The target was a DUF3081 domain-containing protein from an unclassified Caudoviricetes phage, and the sequence used may be just one domain of it. The binder was a 125-residue nanobody (VHH).

Target sequence: MREQLLKLLNRFIYGTEELHTTGEGDSEIWTIISTHREKTLVTVEFQKHRIYLYNHLGDKYYFDHPETEAELGNLVTFIITTKR

Starting nanobody: QVQLVESGGGVVQPGRSLRLSCAASGSLSSLNGAGWYRQAPGKQRELVASIKIKSGSANYADSVKGRFTISRDNSKNTMYLQMNSLKPEDTAVYYCYAYTLGPDGPGYPGPEFYWGQGTQVTVSS

The predicted pose of the binder on its target:
């Protein structure tokens, strides 16, 4: 699911936005930044039991690891909306 | 901490080529991303091209796709912008930039950006 999530998410990285991945497994972190705004837009942290998402205001959200295409799509939509 | 110096700008006729260079004072491999912005008089700066240092993946503004190519040479700590088929609309000051990602999570400083002083490109009709 994670590889599919990355492929879907990359289709929505536009213009001055860049997605970086660091680490792996239960310590992988995805960072979407804007070079125009010189800021992190969203951080996605993959942990053993949960996925944590942080917006640019510091709000923290929790997700289960997606096990269905519907759950994957919901997570993609939330990330895309949060990075706006 | 990282200093960036652009070179290679100049005055050229439409249809000609220029190659811009951006030399970094430190190792390129310690950076996460880099690229070029440009700014014409009276306009907002615009992203021209970017490259992810780790993967080598590049991205381009629609206005330059197929004409410009970004590349890097890690052994020389230099990145390049090859600009072919230049048009008067490409006239601008070109700035290279680079950044490192900040620490993870909220409340951290976020990415740290470094900018060159700019090099003028003029395409005279």
């Amino acid at each position: 699911m994670r590889e599919q999530l990355l492929k879907l998410l990359n289709r929505f990285i536009y213009g001055t936005e860049e997605l970086h991945t660091t680490g792996e497994g239960d310590s992988e972190i995805w960072t979407i930044i804007s070079t125009h705004r010189e800021k992190t837009l969203v951080t996605v942290e993959f942990q053993k039991h949960r996925i944590y998402l942080y917006n640019h205001l510091g709000d923290k959200y929790y997700f289960d690891h997606p096990e269905t295409e519907a759950e994957l799509g919901n997570l993609v939509t939330f990330i895309i909306t949060t990075k706006r | 901490q990282v200093q960036l110096v652009e070179s290679g700008g100049g005055v050229v006729q439409p249809g000609r080529s220029l190659r811009l260079s951006c030399a970094a004072s430190g190792s390129l491999s310690s950076l996460n991303g880099a690229g070029w912005y440009r700014q014409a008089p009276g306009k907002q700066r615009e992203l021209v091209a970017s490259i992810k240092i780790k993967s080598g993946s590049a991205n381009y503004a629609d206005s330059v796709k197929g004409r410009f190519t970004i590349s890097r040479d890690n052994s020389k700590n230099t990145m390049y912008l090859q600009m072919n088929s230049l048009k008067p609309e490409d006239t601008a000051v070109y700035y290279c930039y680079a950044y490192t990602l900040g620490p993870d999570g909220p409340g951290y400083p976020g990415p740290e950006f470094y900018w060159g002083q700019g090099t003028q490109v003029t395409v005279s009709s």

The site lay mostly on strands, taking in the target's Glu18, His20, Ile33 and Glu38 to Thr40, along with loop residues such as Thr16, Thr35 and His36. The nanobody met it with CDR2, CDR3 and the framework residues Tyr37, Arg45, Leu47 and Trp115. Numbering is sequential along each chain and follows no antibody scheme.

All structures and effects on binding here were computed, and none was measured. A script chose the substitutions, making each mutant from the running best, which was initially the starting nanobody.

## Mutant 1

In silico, Tyr99Ser + Asp104Met + Phe113His sharply lowered affinity for the target. All three sat in CDR3. Tyr99 had hydrogen-bonded to the target's Glu18 and His20 while lying against both and Ile33. Asp104 had touched Ile29, and Phe113 had rested on Thr35 and Glu38. The mutant could not be placed reliably on the target. Serine is probably too short to stand in for the tyrosine, but the blame could not be divided.

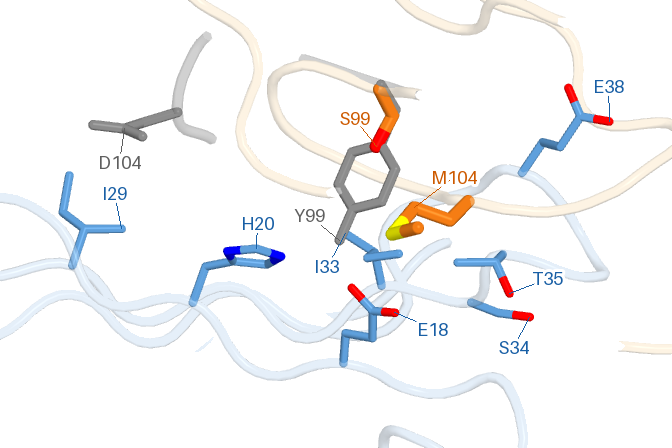
Asp104Met and Tyr99Ser are laid onto the earlier pose near Glu18, His20, Ile29 and Ile33, with old side chains gray, new ones orange and target residues blue. These views use one predicted model apiece and draw its polar contacts as dashes; only those that persist from model to model count as bonds in the text.

## Mutant 2

With Tyr97Ser + Asp104Leu + Pro106His, predicted target binding was greatly diminished. In CDR3, Tyr97 had leaned on the target's Thr35, Asp104 on Ile29, and Pro106 on Tyr54 and Gly58. No dependable complex emerged. Removing a ring at 97 or freeing the backbone at 106 could each have contributed.

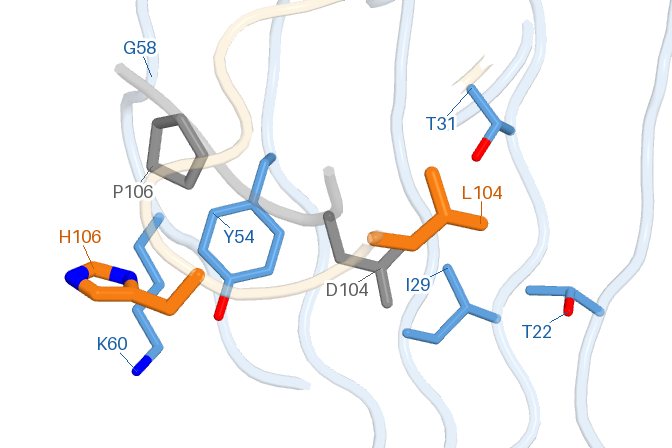
Asp104Leu and Pro106His are shown with the target's Ile29, Tyr54 and Gly58.

## Mutant 3

Under Thr100Arg + Pro109Leu + Pro111Val, modelled affinity for the target went up. Position 100 had no stable contact before or after. Pro109 had none either, but Leu109 nestled against the target's Thr40, Tyr54 and Asn55 and made a backbone hydrogen bond to Thr40. Val111 kept the proline's contact with Lys39 but not Thr40.

Elsewhere in CDR3, Gly107 gained a backbone hydrogen bond to Thr43, Tyr108 reached Ile29 and Tyr99 reached Thr35, while Asp104 left Ile29 and Pro106 left Tyr54. Proline restricts the backbone and has no amide hydrogen to donate, so removing two may have let the loop settle closer. No substitution was tested alone, and all three were carried forward as the new running best.

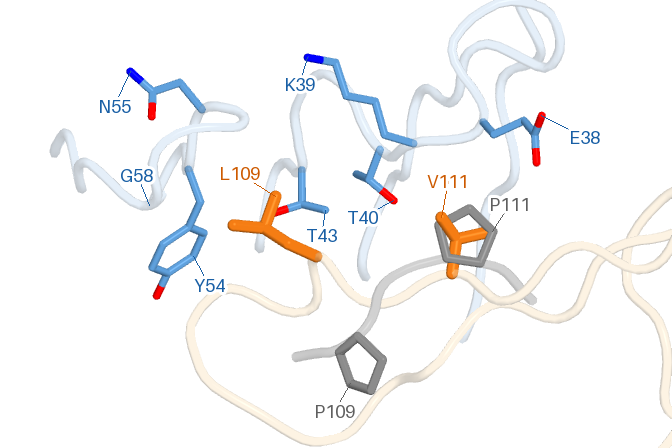
Pro111Val and Pro109Leu are shown with the target's Lys39, Thr40, Tyr54 and Asn55.

## Mutant 4

Compared with the running best, Tyr97Asn + Gly107Lys + Phe113Tyr produced much looser predicted binding. Tyr97 and Phe113 had both lain against the target's Thr35, with Phe113 also on Glu38, and Gly107 had bonded through its backbone to Thr43. The mutant's placement was too uncertain to read contacts from. Losing the ring at 97 and adding bulk at 107 were both plausible causes.

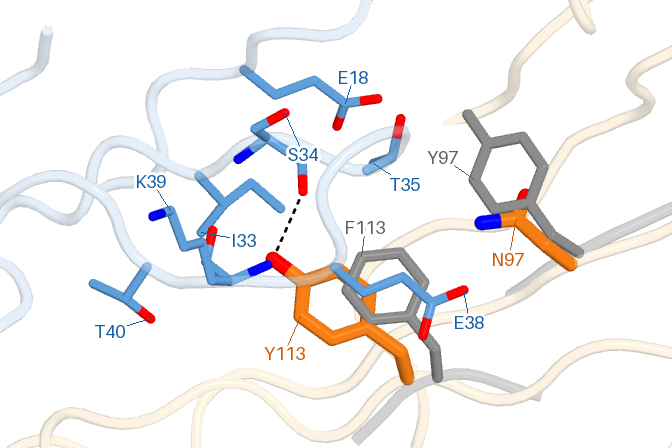
Phe113Tyr and Tyr97Asn are shown with the target's Ile33, Thr35 and Glu38.

## Mutant 5

When introduced into this binder, Lys52Gln impaired predicted binding. This CDR2 lysine had hydrogen-bonded to the backbone of the target's Leu19 and lain against His20, and glutamine did both too. Only Tyr99's contact with Thr35 disappeared, so the contacts explained little. Lysine's positive charge may have suited the nearby acidic Glu18, although no salt bridge was seen.

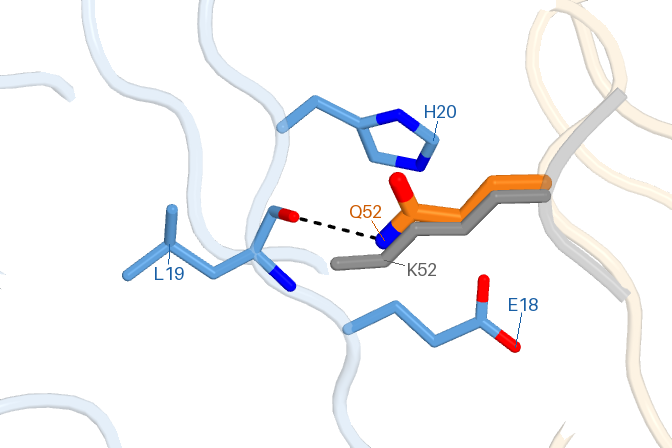
Lys52Gln is shown with the target's Glu18, Leu19 and His20.

## Mutant 6

In silico, Ser50Asp + Lys52Val + Tyr97Asp cut affinity steeply. Ser50, in CDR2, had hydrogen-bonded to the target's Glu18, Lys52 had engaged Leu19 and His20, and Tyr97 had covered Thr35. No trustworthy pose remained. Aspartate would be expected to repel Glu18, and valine has no side-chain donor for the Leu19 backbone, though neither effect was isolated.

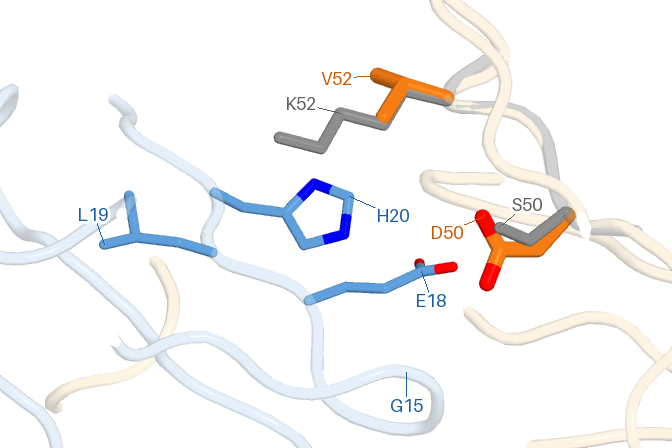
Ser50Asp and Lys52Val are laid onto the earlier pose beside the target's Glu18, Leu19 and His20.

## Mutant 7

With Gly102Ser, predicted target binding was enhanced. Neither residue at this CDR3 position made a lasting contact with the target, and Leu109 even lost its contact with Asn55. The contacts therefore did not explain the gain, although serine is less flexible than glycine and may have steadied the loop.

Ser102 was carried forward. In this new running best, Leu109 lay on Thr40 and His56, while Tyr108 lay on Ile29, Glu45 and Tyr54 and hydrogen-bonded to Glu45.

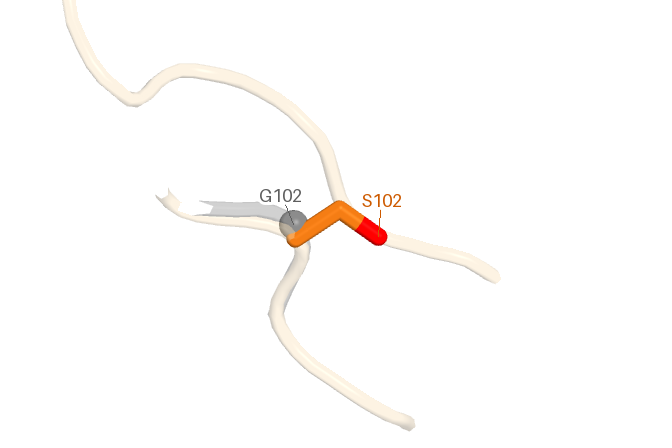
Gly102Ser is shown with no target residue close enough to be drawn.

## Mutant 8

Under Leu109Phe, computed affinity went down. Phenylalanine kept the backbone hydrogen bond to the target's Thr40, but its side chain lay on Ile29 instead of Thr40 and His56. Tyr108 lost both Ile29 and its hydrogen bond to Glu45, and Gly107 lost its bond to Thr43. The larger ring apparently fitted leucine's spot poorly and displaced its neighbor.

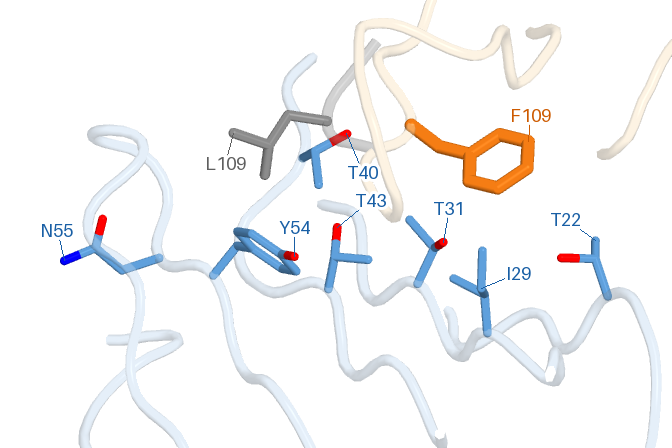
Leu109Phe is shown with the target's Ile29, Thr40 and Thr43.

## Mutant 9

Relative to the running best, Tyr99Arg produced far looser modelled binding. Tyrosine had spanned the target's Glu18, His20, Ile33 and Thr35, hydrogen-bonding to the first two. With arginine, no credible complex was found. Arginine could in principle pair with Glu18, but this partly nonpolar patch seemed to need a rigid ring with a polar tip.

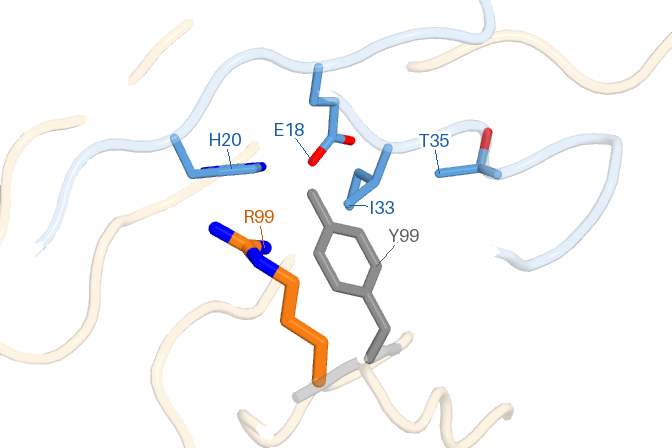
Tyr99Arg is shown with the target's Glu18, His20, Ile33 and Thr35.

## Mutant 10

Introducing Gly107Leu impaired predicted binding to the target. Leucine pressed against the target's Thr43 and Tyr54, but glycine's backbone hydrogen bond to Thr43 was gone. Tyr108 next door lost Tyr54 and all contact with Glu45. The added side chain probably competed for space that the tyrosine had used better.

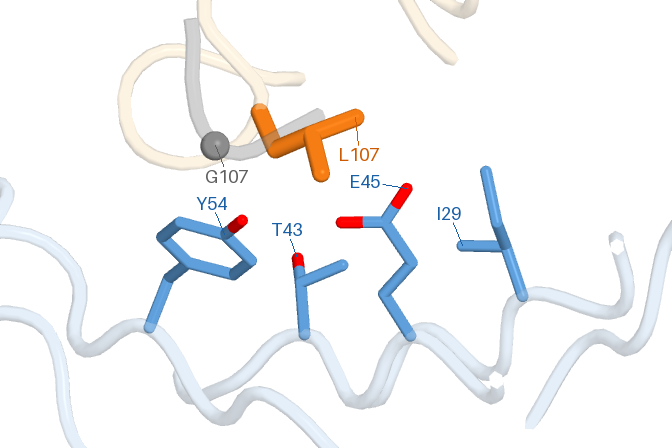
Gly107Leu is shown with the target's Thr43, Glu45 and Tyr54.

## Mutant 11

In silico, Leu101Glu + Gly107Phe + Leu109Arg lowered affinity by a wide margin. These CDR3 positions had engaged the target's His20 and Thr31 (Leu101), Thr43 (Gly107), and Thr40 and His56 (Leu109). The nanobody now adopted a different pose. Glu101 hydrogen-bonded to Tyr61, Phe107 grazed Lys60, and Arg109 formed a salt bridge with Asp59 and backbone hydrogen bonds with Lys60 and Tyr62. Swapping two contacting leucines for charged residues may have made the original site unfavorable, and the new contacts did not compensate.

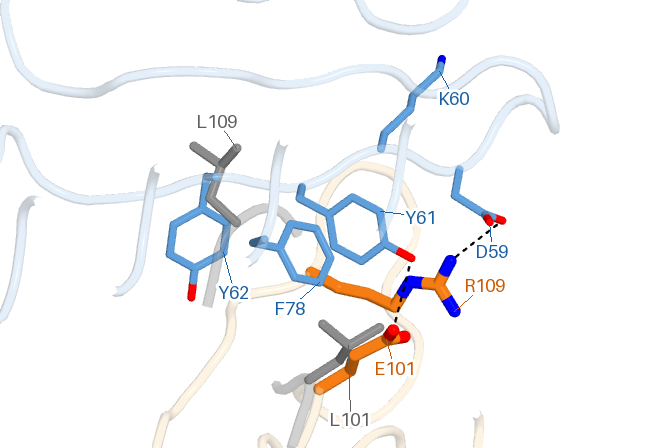
Leu109Arg and Leu101Glu are shown with the old binder laid onto the new pose, beside the target's Asp59, Lys60, Tyr61 and Tyr62.

## Mutant 12

With Lys52Leu + Gly107Leu + Leu109Ser, predicted target binding was heavily diminished. Leu52 touched the target's Glu18 in place of Leu19 and His20, and Ser109 only brushed Thr40, losing leucine's hydrogen bond and packing. Leu107 lay on Ile29, Thr43 and Tyr54 and this time kept the backbone bond to Thr43. Tyr108 nevertheless left Glu45 again, along with Ile29, and moved to Leu57 and Gly58. That supported crowding of Tyr108 as a cost of leucine at 107, with the other substitutions probably adding to the loss.

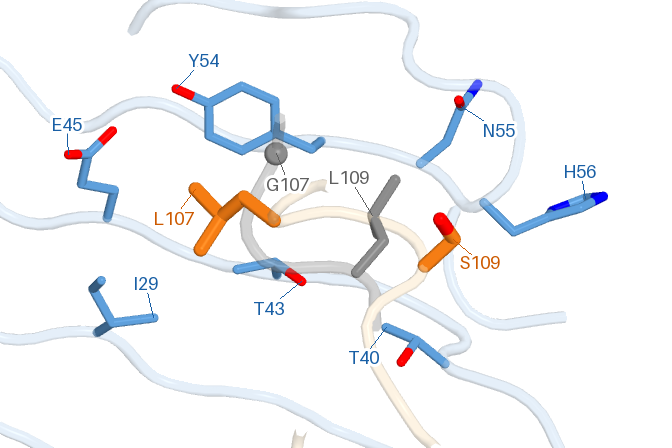
Gly107Leu and Leu109Ser are shown with the target's Ile29, Thr40, Thr43, Glu45 and Tyr54.

## Mutant 13

Under Leu109Asn, modelled affinity fell. Asparagine only skimmed the target's Lys39 and Thr40, giving up His56 and the backbone bond to Thr40. Tyr108 came away from Ile29 and Glu45, while Pro106 moved onto Glu45 and Tyr54. Since asparagine is close to leucine in size, the position seemed to need nonpolar character as well as the right shape.

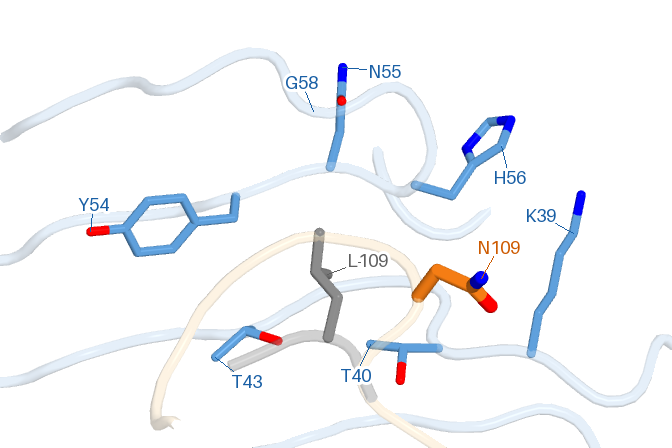
Leu109Asn is shown with the target's Lys39, Thr40 and His56.

## Mutant 14

Against the running best, Ser50Ala produced much looser predicted binding. Removing this one hydroxyl eliminated the CDR2 hydrogen bond to the target's Glu18. The pose shifted, leaving Ala50 in marginal contact with Thr81, and Tyr99 lost Glu18 too. Ser50 and Tyr99 appeared to hold that carboxylate together and so help position the whole nanobody.

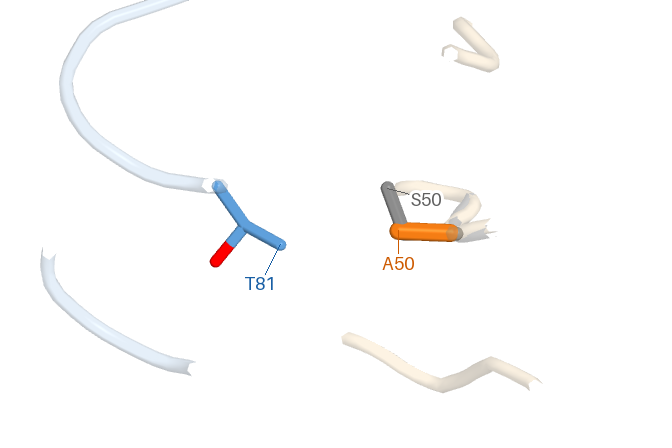
Ser50Ala is shown with the old binder laid onto the new pose, beside the target's Thr81.

## Mutant 15

Once introduced, Ser50Tyr + Tyr99Ile + Val111Asp severely impaired computed binding. The substitutions replaced both hydrogen-bond partners of the target's Glu18, as well as the valine resting on Lys39. The resulting pose was too doubtful to interpret. Tyrosine was probably too long for position 50 and isoleucine has no hydroxyl, so any attraction between Asp111 and Lys39 could not be judged.

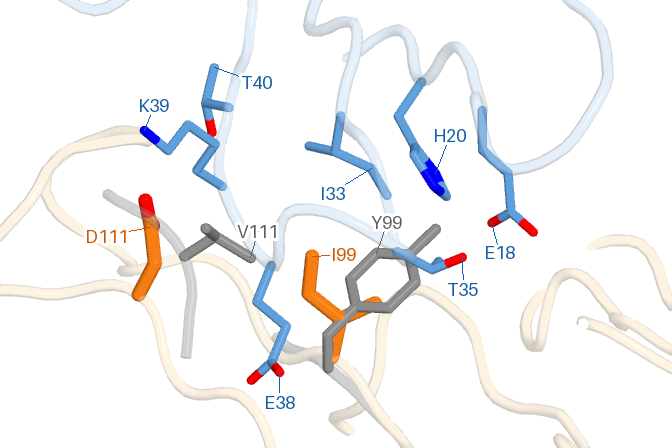
Tyr99Ile and Val111Asp are laid onto the earlier pose near the target's Glu18, His20, Ile33 and Lys39.

## Mutant 16

In silico, Tyr108Ile greatly reduced affinity. The CDR3 tyrosine had lain across the target's Ile29, Glu45 and Tyr54 and hydrogen-bonded to Glu45, whereas isoleucine found no consistent contact. Gly107 also lost Thr43, and Tyr99 lost Glu18. Isoleucine lacks both the reach and the hydroxyl, and the wider losses suggested that Tyr108 helped seat the entire loop.

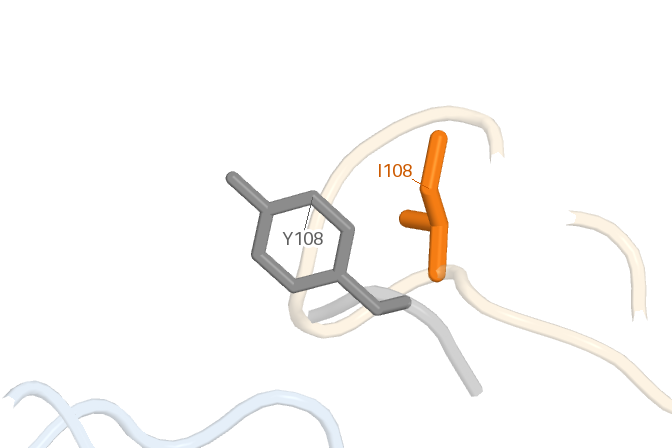
Tyr108Ile is shown with the old binder laid onto the new pose and no target residue close enough to be drawn.

## Mutant 17

With Ser50Thr + Tyr99Phe + Tyr108Lys, predicted target binding was strongly diminished. Thr50 touched the target's Glu18 without hydrogen-bonding to it. Phe99 still lay on Glu18, His20 and Ile33 but lost Thr35 and tyrosine's hydrogen bonds. Lys108 kept only Tyr54 and formed no salt bridge with Glu45. Gly107 lost Thr43, and Leu109's side chain moved from Thr40 to Ile29. No single substitution could be blamed, but the result suggested that packing could not replace the hydrogen bonds to the two glutamates.

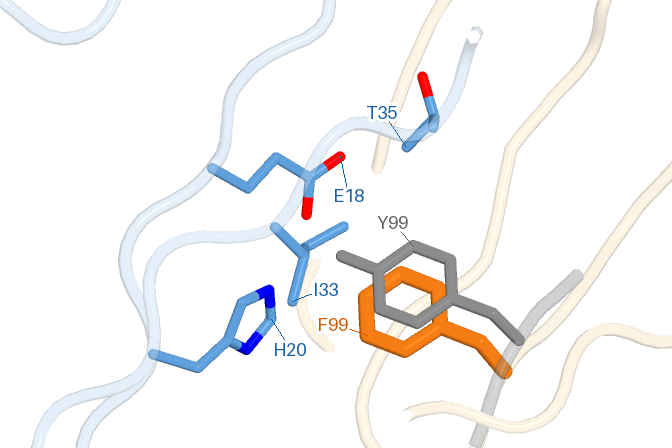
Tyr99Phe is shown with the target's Glu18, His20, Ile33 and Thr35.

## The overall best and what the target wanted

The overall best was mutant 7, carrying Thr100Arg + Gly102Ser + Pro109Leu + Pro111Val. Its predicted binding was far better than the starting nanobody's and its interface was modelled with confidence, though whether it really binds is unknown.

Final nanobody: QVQLVESGGGVVQPGRSLRLSCAASGSLSSLNGAGWYRQAPGKQRELVASIKIKSGSANYADSVKGRFTISRDNSKNTMYLQMNSLKPEDTAVYYCYAYRLSPDGPGYLGVEFYWGQGTQVTVSS

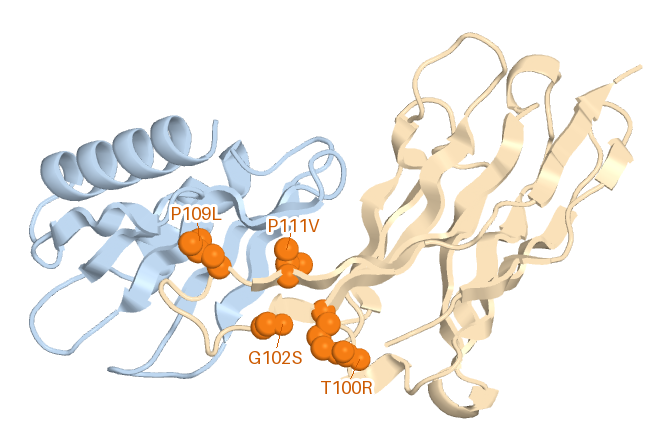
The whole final complex is shown with the target pale blue, the binder pale orange and the side chains that differ from the start as orange spheres.

The predictions favored hydroxyl groups aimed at the target's glutamates: a small serine at binder position 50 and tyrosine at 99 for Glu18, and tyrosine at 108 for Glu45. The two rings also covered the neighboring surface, His20 and Ile33 for Tyr99, and Ile29 and Tyr54 for Tyr108. Lysine was preferred over glutamine at 52, glycine over leucine at 107, and a medium-sized aliphatic leucine at 109, against Thr40 and His56. Serine beat glycine at 102 without a steady contact of its own.

Tyr97, Leu101, Val111 and Phe113 supplied further packing, but were changed only in combinations. The framework contacts were never varied: Tyr37 with the target's Thr35 and His36, Leu47 with Thr16, and Arg45 and Trp115 with Glu38.

The predictions argued against removing the hydroxyl at 50, replacing either tyrosine at 99 or 108, adding bulk at 107, and putting a polar or aromatic residue at 109. Positive charge near the glutamates did not make up for a lost tyrosine, and new contacts did not pay when they came with Tyr108 leaving Glu45.